Engineer: The target is trans-aconitate 2-methyltransferase: MNIYNPIDLLFGGMEKLGPGGNVHTLHLLRLLPKQQFRVIVDAGCGVGRQTMVLAKELGTLVHAVDSHEAFLNDLTQRAKEARIEHLVQTHCMDMKDIPDVFQHIDLLWSEGAAYNIGFSNALTIWASAINPDGFAVVSELSWLREQVPNAVREFFQSGYPDMQSIQQNLAVAENAGYRVLTTYTLPKEAWVEGYYDVLEPRAKALIDHPDSSVRDFAVETVKEIEIFRCSEDSYGYVFYVLQRT

The starting nanobody is: QVQLVESGGGLVQAGGSLRLSCAASGLTLEDYIVAWFRRAPGKEREFVAAIRSGVGSTYYADSVKGRFTISRDHAKNTVSLQMNSLRPEDTAVYYCAADKDFYFFYLRLAGYYDYWGQGTRVTVSA

Folding the sequences together gives this model.
Amino acid sequence: MNIYNPIDLLFGGMEKLGPGGNVHTLHLLRLLPKQQFRVIVDAGCGVGRQTMVLAKELGTLVHAVDSHEAFLNDLTQRAKEARIEHLVQTHCMDMKDIPDVFQHIDLLWSEGAAYNIGFSNALTIWASAINPDGFAVVSELSWLREQVPNAVREFFQSGYPDMQSIQQNLAVAENAGYRVLTTYTLPKEAWVEGYYDVLEPRAKALIDHPDSSVRDFAVETVKEIEIFRCSEDSYGYVFYVLQRT
Amino acid sequence: QVQLVESGGGLVQAGGSLRLSCAASGLTLEDYIVAWFRRAPGKEREFVAAIRSGVGSTYYADSVKGRFTISRDHAKNTVSLQMNSLRPEDTAVYYCAADKDFYFFYLRLAGYYDYWGQGTRVTVSA
């Protein structure tokens, strides 16, 4: 029985659980052809960094969906502290079940979460809940070039073999019933600021932890960050800005 | 109460096959990552295979790739491990483990999983 939770030791208290940033969420929102939406869903919101940005910027209720109740509790507390709790409603549920609860979605937002149910599956499932001409902004790890360093290729062949190129993902989105408006590749700074720059010193401090399970997580985390540093721009986090057809 | 129960272990000669099954109660495996780990005598637990049950993606240790196949049956709420071309070094207690699909890059690490079965023994004779 492991009395240490490696996920809590590595990620506890972090304001974001993946690449991204408020400035990038704002930029993406401004790429949409309209700024007023009646029904807004943030799918796989995590602790809701982007949820808060959407709620503040749009001034409209955002439905934040995540299966982790502790993450939603953190979001609710931060919305209360920011005095925007009337603009955030949390739903503890699997984001694949969004069509069972929500209909007529005008904007579906998903940062760093679609891979949990598969990018193609996510887009296909969510299309039925999104209004015709409604929008989806969904991020996905994507190959940015054909030339991939061997270490990077091996890491993702082991860890995320389903990862596809931008061109492949454009085709996936079109086949799922969307028109692609544009894409936006997160800059490398969005991986470092508030994410890797917090995570790396934590992981390095845990390399010699007395519990072997904690050490194993620390080693894997350092490995991921080293893969990022040697990536030569071969992969990135790409937002697909879509309109339901 | 969550329970994972393994079955299908036993004695088999080298080159033979076994099929392990993991049945769950108290949770719906479709929403989970389900993995098989094994512990050989005198060794630490090692990763064997995993399936992201909702997505269907499968993952294998290098030592079993091409010989073992993990599969799911949503209707029965089970995950199975088909083990072919068995070798004496496959001798171990095999454990089923499950957890929510969160940051699955850690799925090869035993500490990722909160739910564990009691194990089923597999013995492969020369």
């Amino acid at each position: 029985m492991n009395i240490y939770n490696p996920i809590d030791l590595l990620f506890g208290g972090m304001e974001k659980l993946g690449p991204g940033g408020n400035v990038h969420t704002l930029h993406l929102l401004r790429l949409l052809p309209k700024q007023q939406f009646r029904v807004i869903v943030d799918a796989g919101c995590g602790v809701g960094r982007q949820t808060m940005v959407l709620a503040k910027e749009l001034g409209t209720l955002v439905h934040a969906v995540d299966s982790h109740e502790a993450f939603l509790n953190d979001l609710t507390q931060r919305a209360k502290e920011a005095r925007i709790e009337h603009l955030v409603q949390t739903h503890c549920m699997d984001m694949k079940d969004i069509p069972d609860v929500f209909q007529h979605i005008d904007l579906l937002w998903s940062e760093g979460a679609a891979y949990n149910i598969g990018f193609s599956n996510a887009l296909t499932i969510w299309a039925s809940a999104i209004n015709p001409d409604g929008f989806a902004v969904v991020s996905e790890l994507s190959w940015l070039r054909e030339q991939v360093p061997n270490a990077v290729r091996e890491f993702f062949q082991s860890g995320y073999p389903d990862m596809q190129s931008i061109q492949q993902n454009l085709a996936v989105a079109e086949n799922a019933g969307y028109r692609v408006l544009t894409t936006y590749t997160l800059p490398k700074e969005a991986w470092v600021e508030g994410y890797y720059d917090v995570l790396e010193p934590r992981a390095k401090a845990l390399i010699d932890h007395p519990d072997s399970s904690v050490r194993d997580f620390a080693v894997e985390t350092v490995k991921e960050i080293e893969i990022f540093r040697c990536s030569e721009d071969s992969y990135g986090y790409v937002f697909y800005v879509l309109q339901r057809t | 109460q969550v329970q994972l129960v393994e079955s299908g272990g036993g004695l088999v000669q080298a080159g033979g096959s076994l099929r392990l099954s993991c049945a769950a109660s108290g949770l719906t495996l479709e929403d989970y990552i389900v993995a098989w780990f094994r512990r050989a005598p005198g060794k630490e637990r090692e990763f064997v295979a995993a399936i992201r049950s909702g997505v269907g993606s499968t993952y294998y240790a290098d030592s079993v790739k091409g010989r073992f196949t993990i599969s799911r049956d949503h209707a029965k709420n089970t995950v199975s491990l088909q083990m072919n071309s068995l070798r004496p070094e496959d001798t171990a207690v095999y454990y089923c483990a499950a957890d929510k699909d969160f940051y699955f890059f850690y799925l090869r690490l035993a500490g990722y999983y909160d739910y564990w079965g009691q194990g089923t023994r597999v013995t492969v004779s020369a």

All structures and outcomes here are computed, so experiments might disagree.

Binder Arg52 hydrogen-bonds to the target's Tyr115 backbone, while Phe104 and Phe105 cover target aromatics including Tyr115, Phe155 and Tyr160. Hypothetically, would R52M+F104S+F105Y make binding worse or better?

Analyst: Far worse, by prediction. No reliable pose emerges. Losing a hydrogen bond and a ring while adding a hydroxyl may disrupt this largely nonpolar patch.

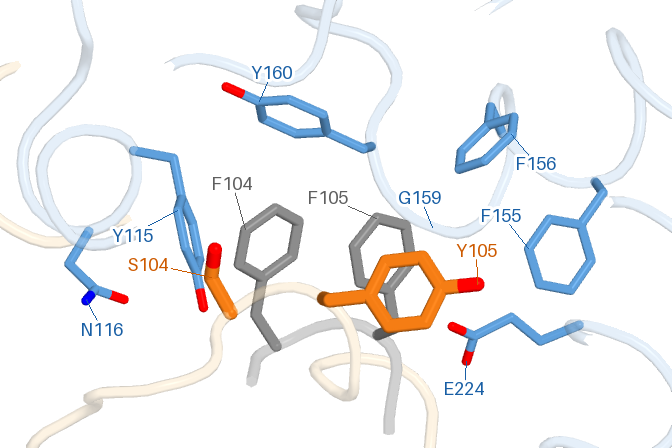
F105Y and F104S near target Tyr115, Phe155 and Tyr160, with old side chains gray, new ones orange and target residues blue. Only one of the repeated predictions is pictured each time, with dashes for its possible hydrogen bonds; the description keeps to bonds found in a majority of the models.

Engineer: Binder Ser57 and Arg108 hydrogen-bond to target Asp162 and Ser158, respectively. Is S57R+R108D worth synthesizing for tighter binding?

Analyst: No, it is predicted to bind far worse, and cannot be placed with confidence. Crowding at 57 or the shorter, oppositely charged side chain at 108 could be responsible.

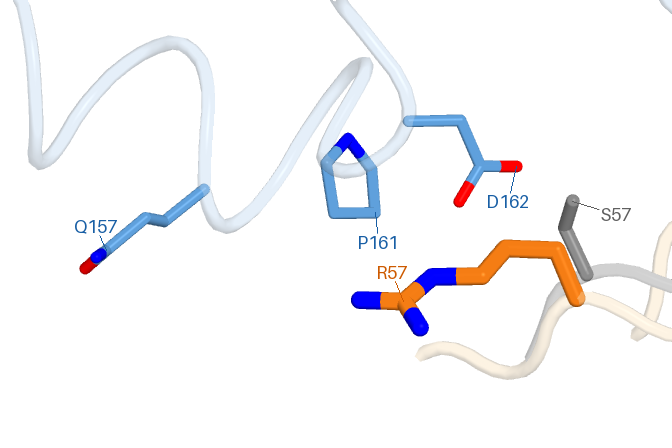
S57R near target Pro161 and Asp162.

Engineer: Binder Ser57 bonds to target Asp162. Tyr106 lies against target Ile7, Phe11, Phe217 and Glu220 and hydrogen-bonds to Thr221, while binder Tyr112 grazes Phe217. Is S57T+Y106F+Y112F likely to hurt the interaction?

Analyst: No, it is predicted to help, and becomes the best design so far. Thr57 keeps the hydrogen bond and adds packing against target Pro161 and Asp162, plausibly through its methyl group. Phe106 gives up the Thr221 bond but stays against Phe11, Phe217 and Glu220, and Phe112 still only grazes. No single swap can be credited.

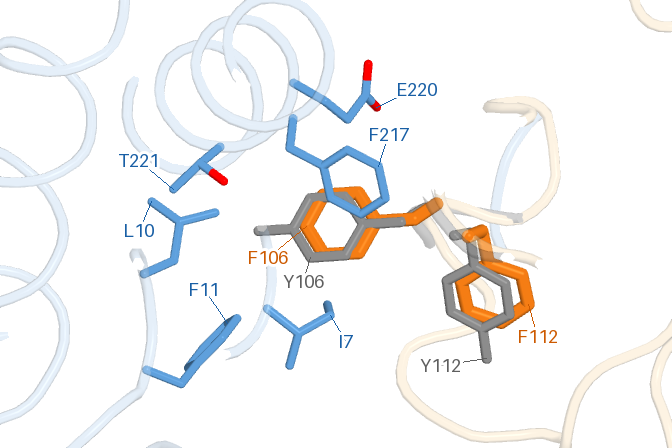
Y106F and Y112F near target Phe11, Phe217 and Thr221.

Engineer: In that design, Thr57 bonds to target Asp162, Phe102 touches target Phe71, and Phe105 meets target Phe155, Phe156, Gly159 and Tyr160. Does T57V+F102L+F105Y bind more tightly?

Analyst: No, predicted binding is far weaker, with no dependable pose. Valine cannot keep threonine's hydrogen bond, and this second setback involving F105Y suggests, without proving, that a hydroxyl fits poorly there.

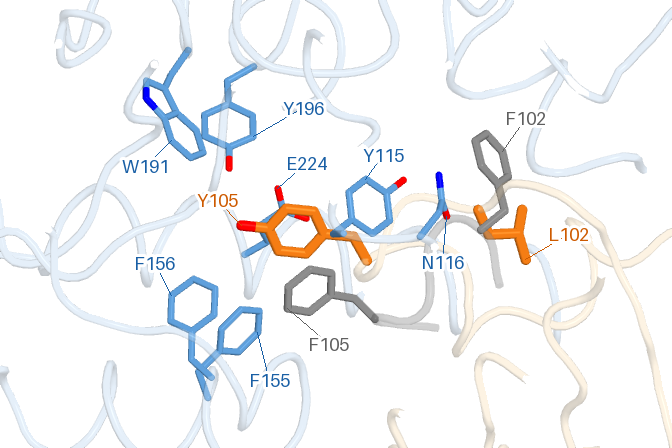
F105Y and F102L near target Tyr115, Phe155 and Phe156.

Engineer: Binder Asp31 forms a salt bridge with target Lys96, close to the like-charged Asp94. Phe102 touches target Phe71, and Gly111 skims target Ser213 and Phe217. Will D31L+F102Y+G111A engage the target more strongly?

Analyst: No, less strongly in the model. Leu31 rests against target Lys96, Tyr102 against target His68, and Ala111 against target Pro6. That packing may not repay the lost salt bridge.

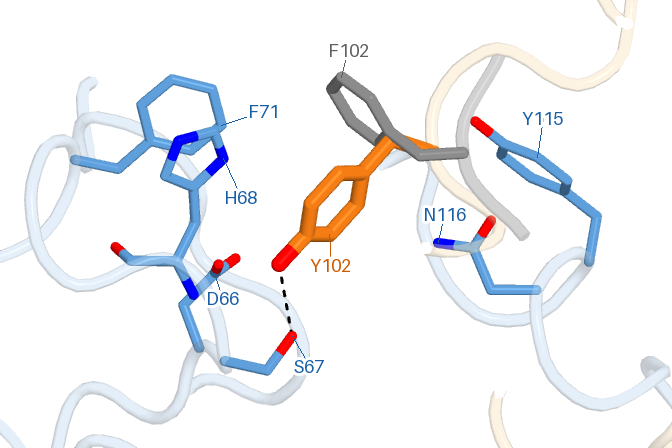
F102Y near target His68 and Phe71.

Engineer: Binder Phe104 contacts target Tyr115 and Tyr160, and Arg108 bonds to the side chain and backbone of target Ser158. Would F104P+R108K make binding worse or better?

Analyst: Better, by prediction, so both swaps carry forward. Pro104 sits against target Gly159 and Tyr160, and Lys108 keeps the side-chain bond. Binder Phe102 leaves target Phe71 for Tyr115 and Tyr160, its backbone bonding to Asn116. Proline restricts the backbone and may shape CDR3 for this arrangement, though its effect is not isolated.

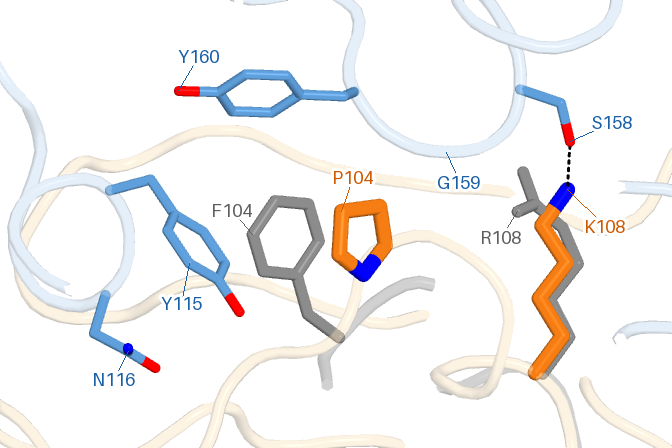
F104P and R108K near target Tyr115, Ser158 and Tyr160.

Engineer: Binder Phe105 now touches target Phe155, Phe156 and Glu224, and Leu109 touches target Asp216, Phe217 and Glu220. Is F105L+L109S worth making for tighter binding?

Analyst: No, binding is expected to be far worse, and its placement is uncertain. Shrinking both side chains probably removes nonpolar cover from these target helices.

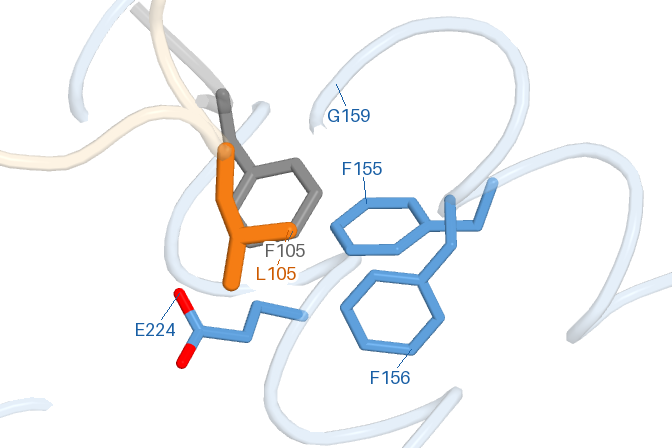
F105L near target Phe155, Phe156 and Glu224.

Engineer: Binder Phe102 holds its ring against target Tyr115 and Tyr160, with backbone bonds to Tyr115 and Asn116. Gly111 brushes target Ser213 and Phe217. Is F102L+G111Y likely to hurt?

Analyst: Yes, the predicted damage is large. There is no trustworthy pose to explain it, but leucine may fill the ring's space poorly, and tyrosine may not fit where glycine does.

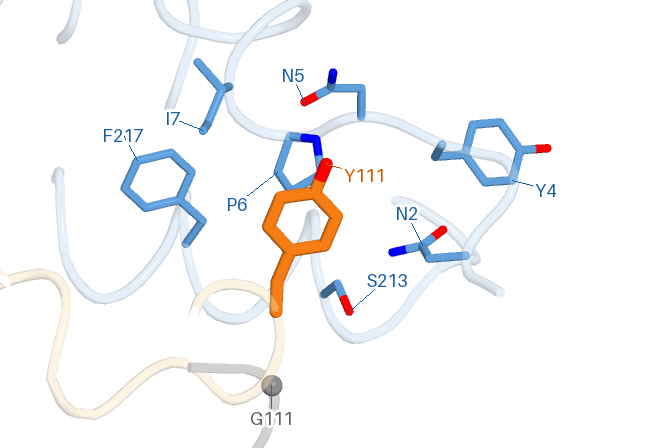
G111Y near target Pro6, Ser213 and Phe217.

Engineer: With binder Asp31 paired with target Lys96, and Phe102 against those target tyrosines, does D31E+F102R bind more tightly than the best design so far?

Analyst: No, computed binding is far weaker. Glu31 touches target Lys96 without the salt bridge and lies near the negative Asp94 and Asp97. Arg102 moves to target His68. Repulsion and lost aromatic packing may both contribute.

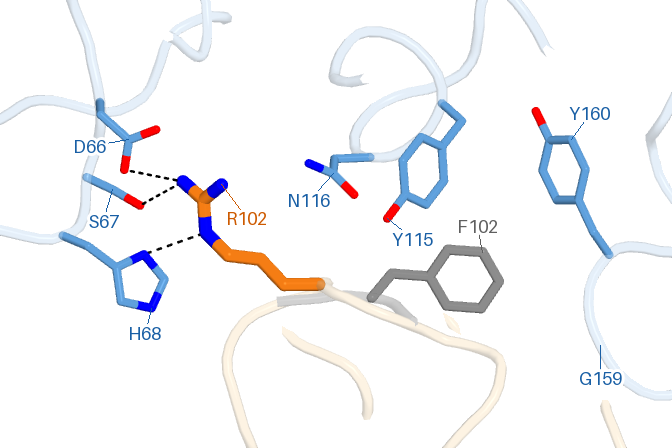
F102R near target His68, Tyr115 and Tyr160.

Engineer: Binder Gly54, in CDR2, has no consistent contact, and Lys108 bonds to target Ser158. Will G54F+K108R engage the target more strongly?

Analyst: Yes, more strongly in the model, making this the best design so far. Phe54 reaches target Lys96, Ile117, Asn121 and Ile125, and binder Val55 regains contact with Ile117. Arg108 lies against Ser158 and bonds to its backbone. The new ring probably buries nonpolar helical surface, although the restored arginine may also help.

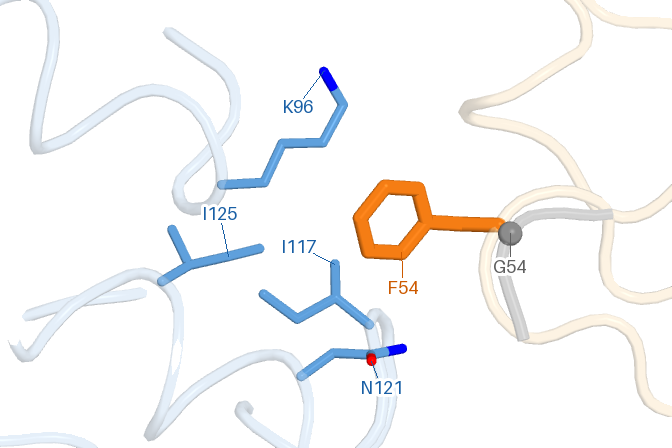
G54F near target Lys96, Ile117, Asn121 and Ile125.

Engineer: Binder Phe102 still meets target Tyr115 and Tyr160, and Phe106 spans target Ile7, Phe11, Phe217 and Glu220. Hypothetically, would F102T+F106I be worse or better?

Analyst: Far worse, by prediction. Thr102 has no lasting contact, and Ile106 keeps only Phe217. These smaller, branched side chains seem unable to match the rings' reach.

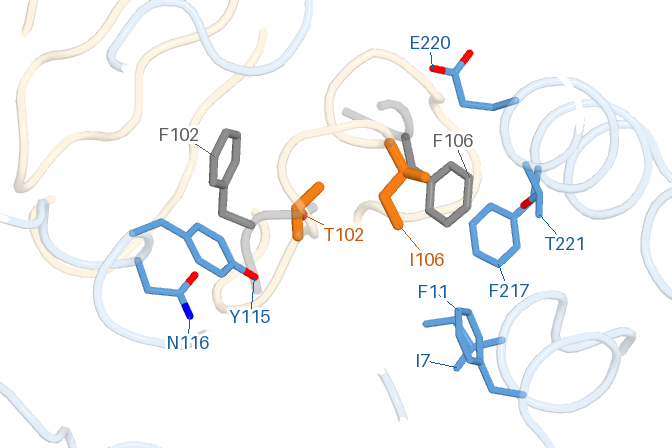
F106I and F102T near target Phe11, Tyr115 and Phe217.

Engineer: Binder Arg52 bonds to the target's Tyr115 and Asn116 backbones and pairs with Asp162. Tyr59 covers target Ser158, Gly159 and Pro161, bonding to Gly159's backbone. Is R52S+Y59N worth synthesizing?

Analyst: No, it is predicted to bind far worse. Ser52 loses steady contact, and Asn59 keeps just a bond to Ser158's backbone. Both are probably too short to sustain the network.

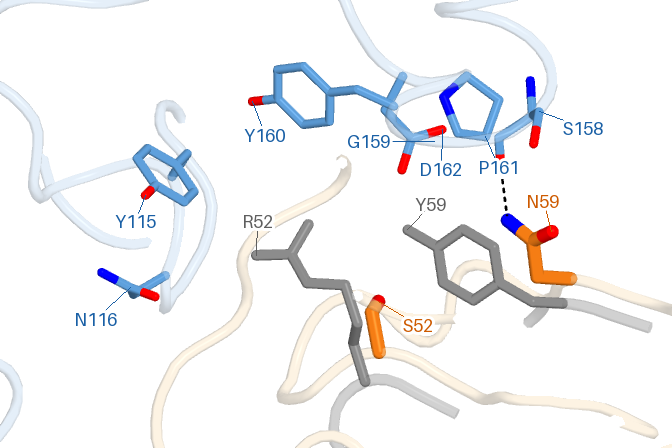
Y59N and R52S near target Tyr115, Ser158 and Asp162.

Engineer: Binder Tyr59 has those same partners, Asp101 hydrogen-bonds to target His68, and Phe106 spans the target's Phe11 and Phe217 patch. Is Y59Q+D101L+F106M likely to hurt?

Analyst: Yes, predicted binding falls sharply. Gln59 keeps the backbone bond but loses target Pro161, Leu101 only brushes His68, and Met106 loses target Ile7 and Glu220. Binder Phe102 also slips off both target tyrosines, so several losses may add up.

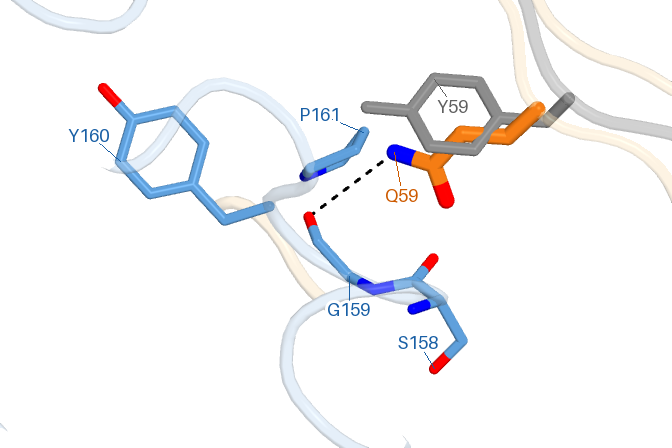
Y59Q near target Ser158, Gly159 and Pro161.

Engineer: Binder Phe102 lies against target Tyr115 and Tyr160, and Leu109 against target Asp216 and Phe217. Does F102K+L109W bind more tightly?

Analyst: No, modelled binding is far weaker. Lys102 keeps a backbone bond to Tyr115 but turns to target His68. Trp109 bonds to Asp216's backbone and trades Phe217 for target Glu220. Leaving the target's aromatic surfaces probably costs more than these contacts return.

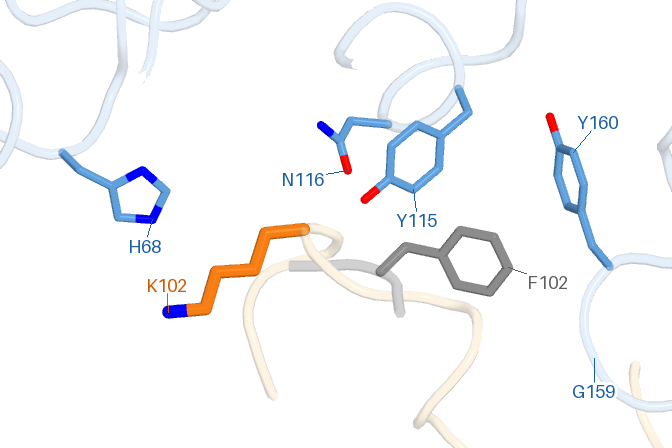
F102K near target His68, Tyr115 and Tyr160.

Engineer: Which design is best overall?

Analyst: The one carrying G54F+S57T+F104P+Y106F+Y112F, with a confidently modelled interface and predicted binding far better than the start: QVQLVESGGGLVQAGGSLRLSCAASGLTLEDYIVAWFRRAPGKEREFVAAIRSFVGTTYYADSVKGRFTISRDHAKNTVSLQMNSLRPEDTAVYYCAADKDFYPFFLRLAGFYDYWGQGTRVTVSA

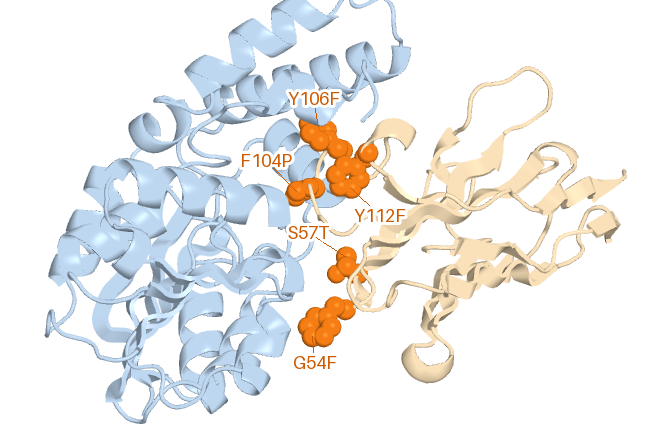
The final complex, with the target pale blue, the binder pale orange and changed side chains as orange spheres.

Engineer: What does this target want from a binder?

Analyst: The predictions favor phenylalanines in CDR3: at 102 against target Tyr115 and Tyr160, at 105 against Phe155 and Phe156, and at 106 against Phe11 and Phe217. Binder Pro104 and Leu109 pack alongside them, and in CDR2, Phe54 covers target Ile117 and Ile125.

They also favor well-matched polar partners: binder Arg52 and Thr57 for target Asp162, binder Tyr59 and Arg108 for the target backbone at Gly159 and Ser158, and binder Asp31 and Asp101 for target Lys96 and His68.

They argue against smaller or charged side chains at 102, replacing Phe105, removing the ring at 106, and shortening Arg52 or Tyr59. Every design combines swaps, so each preference at a single position remains an inference.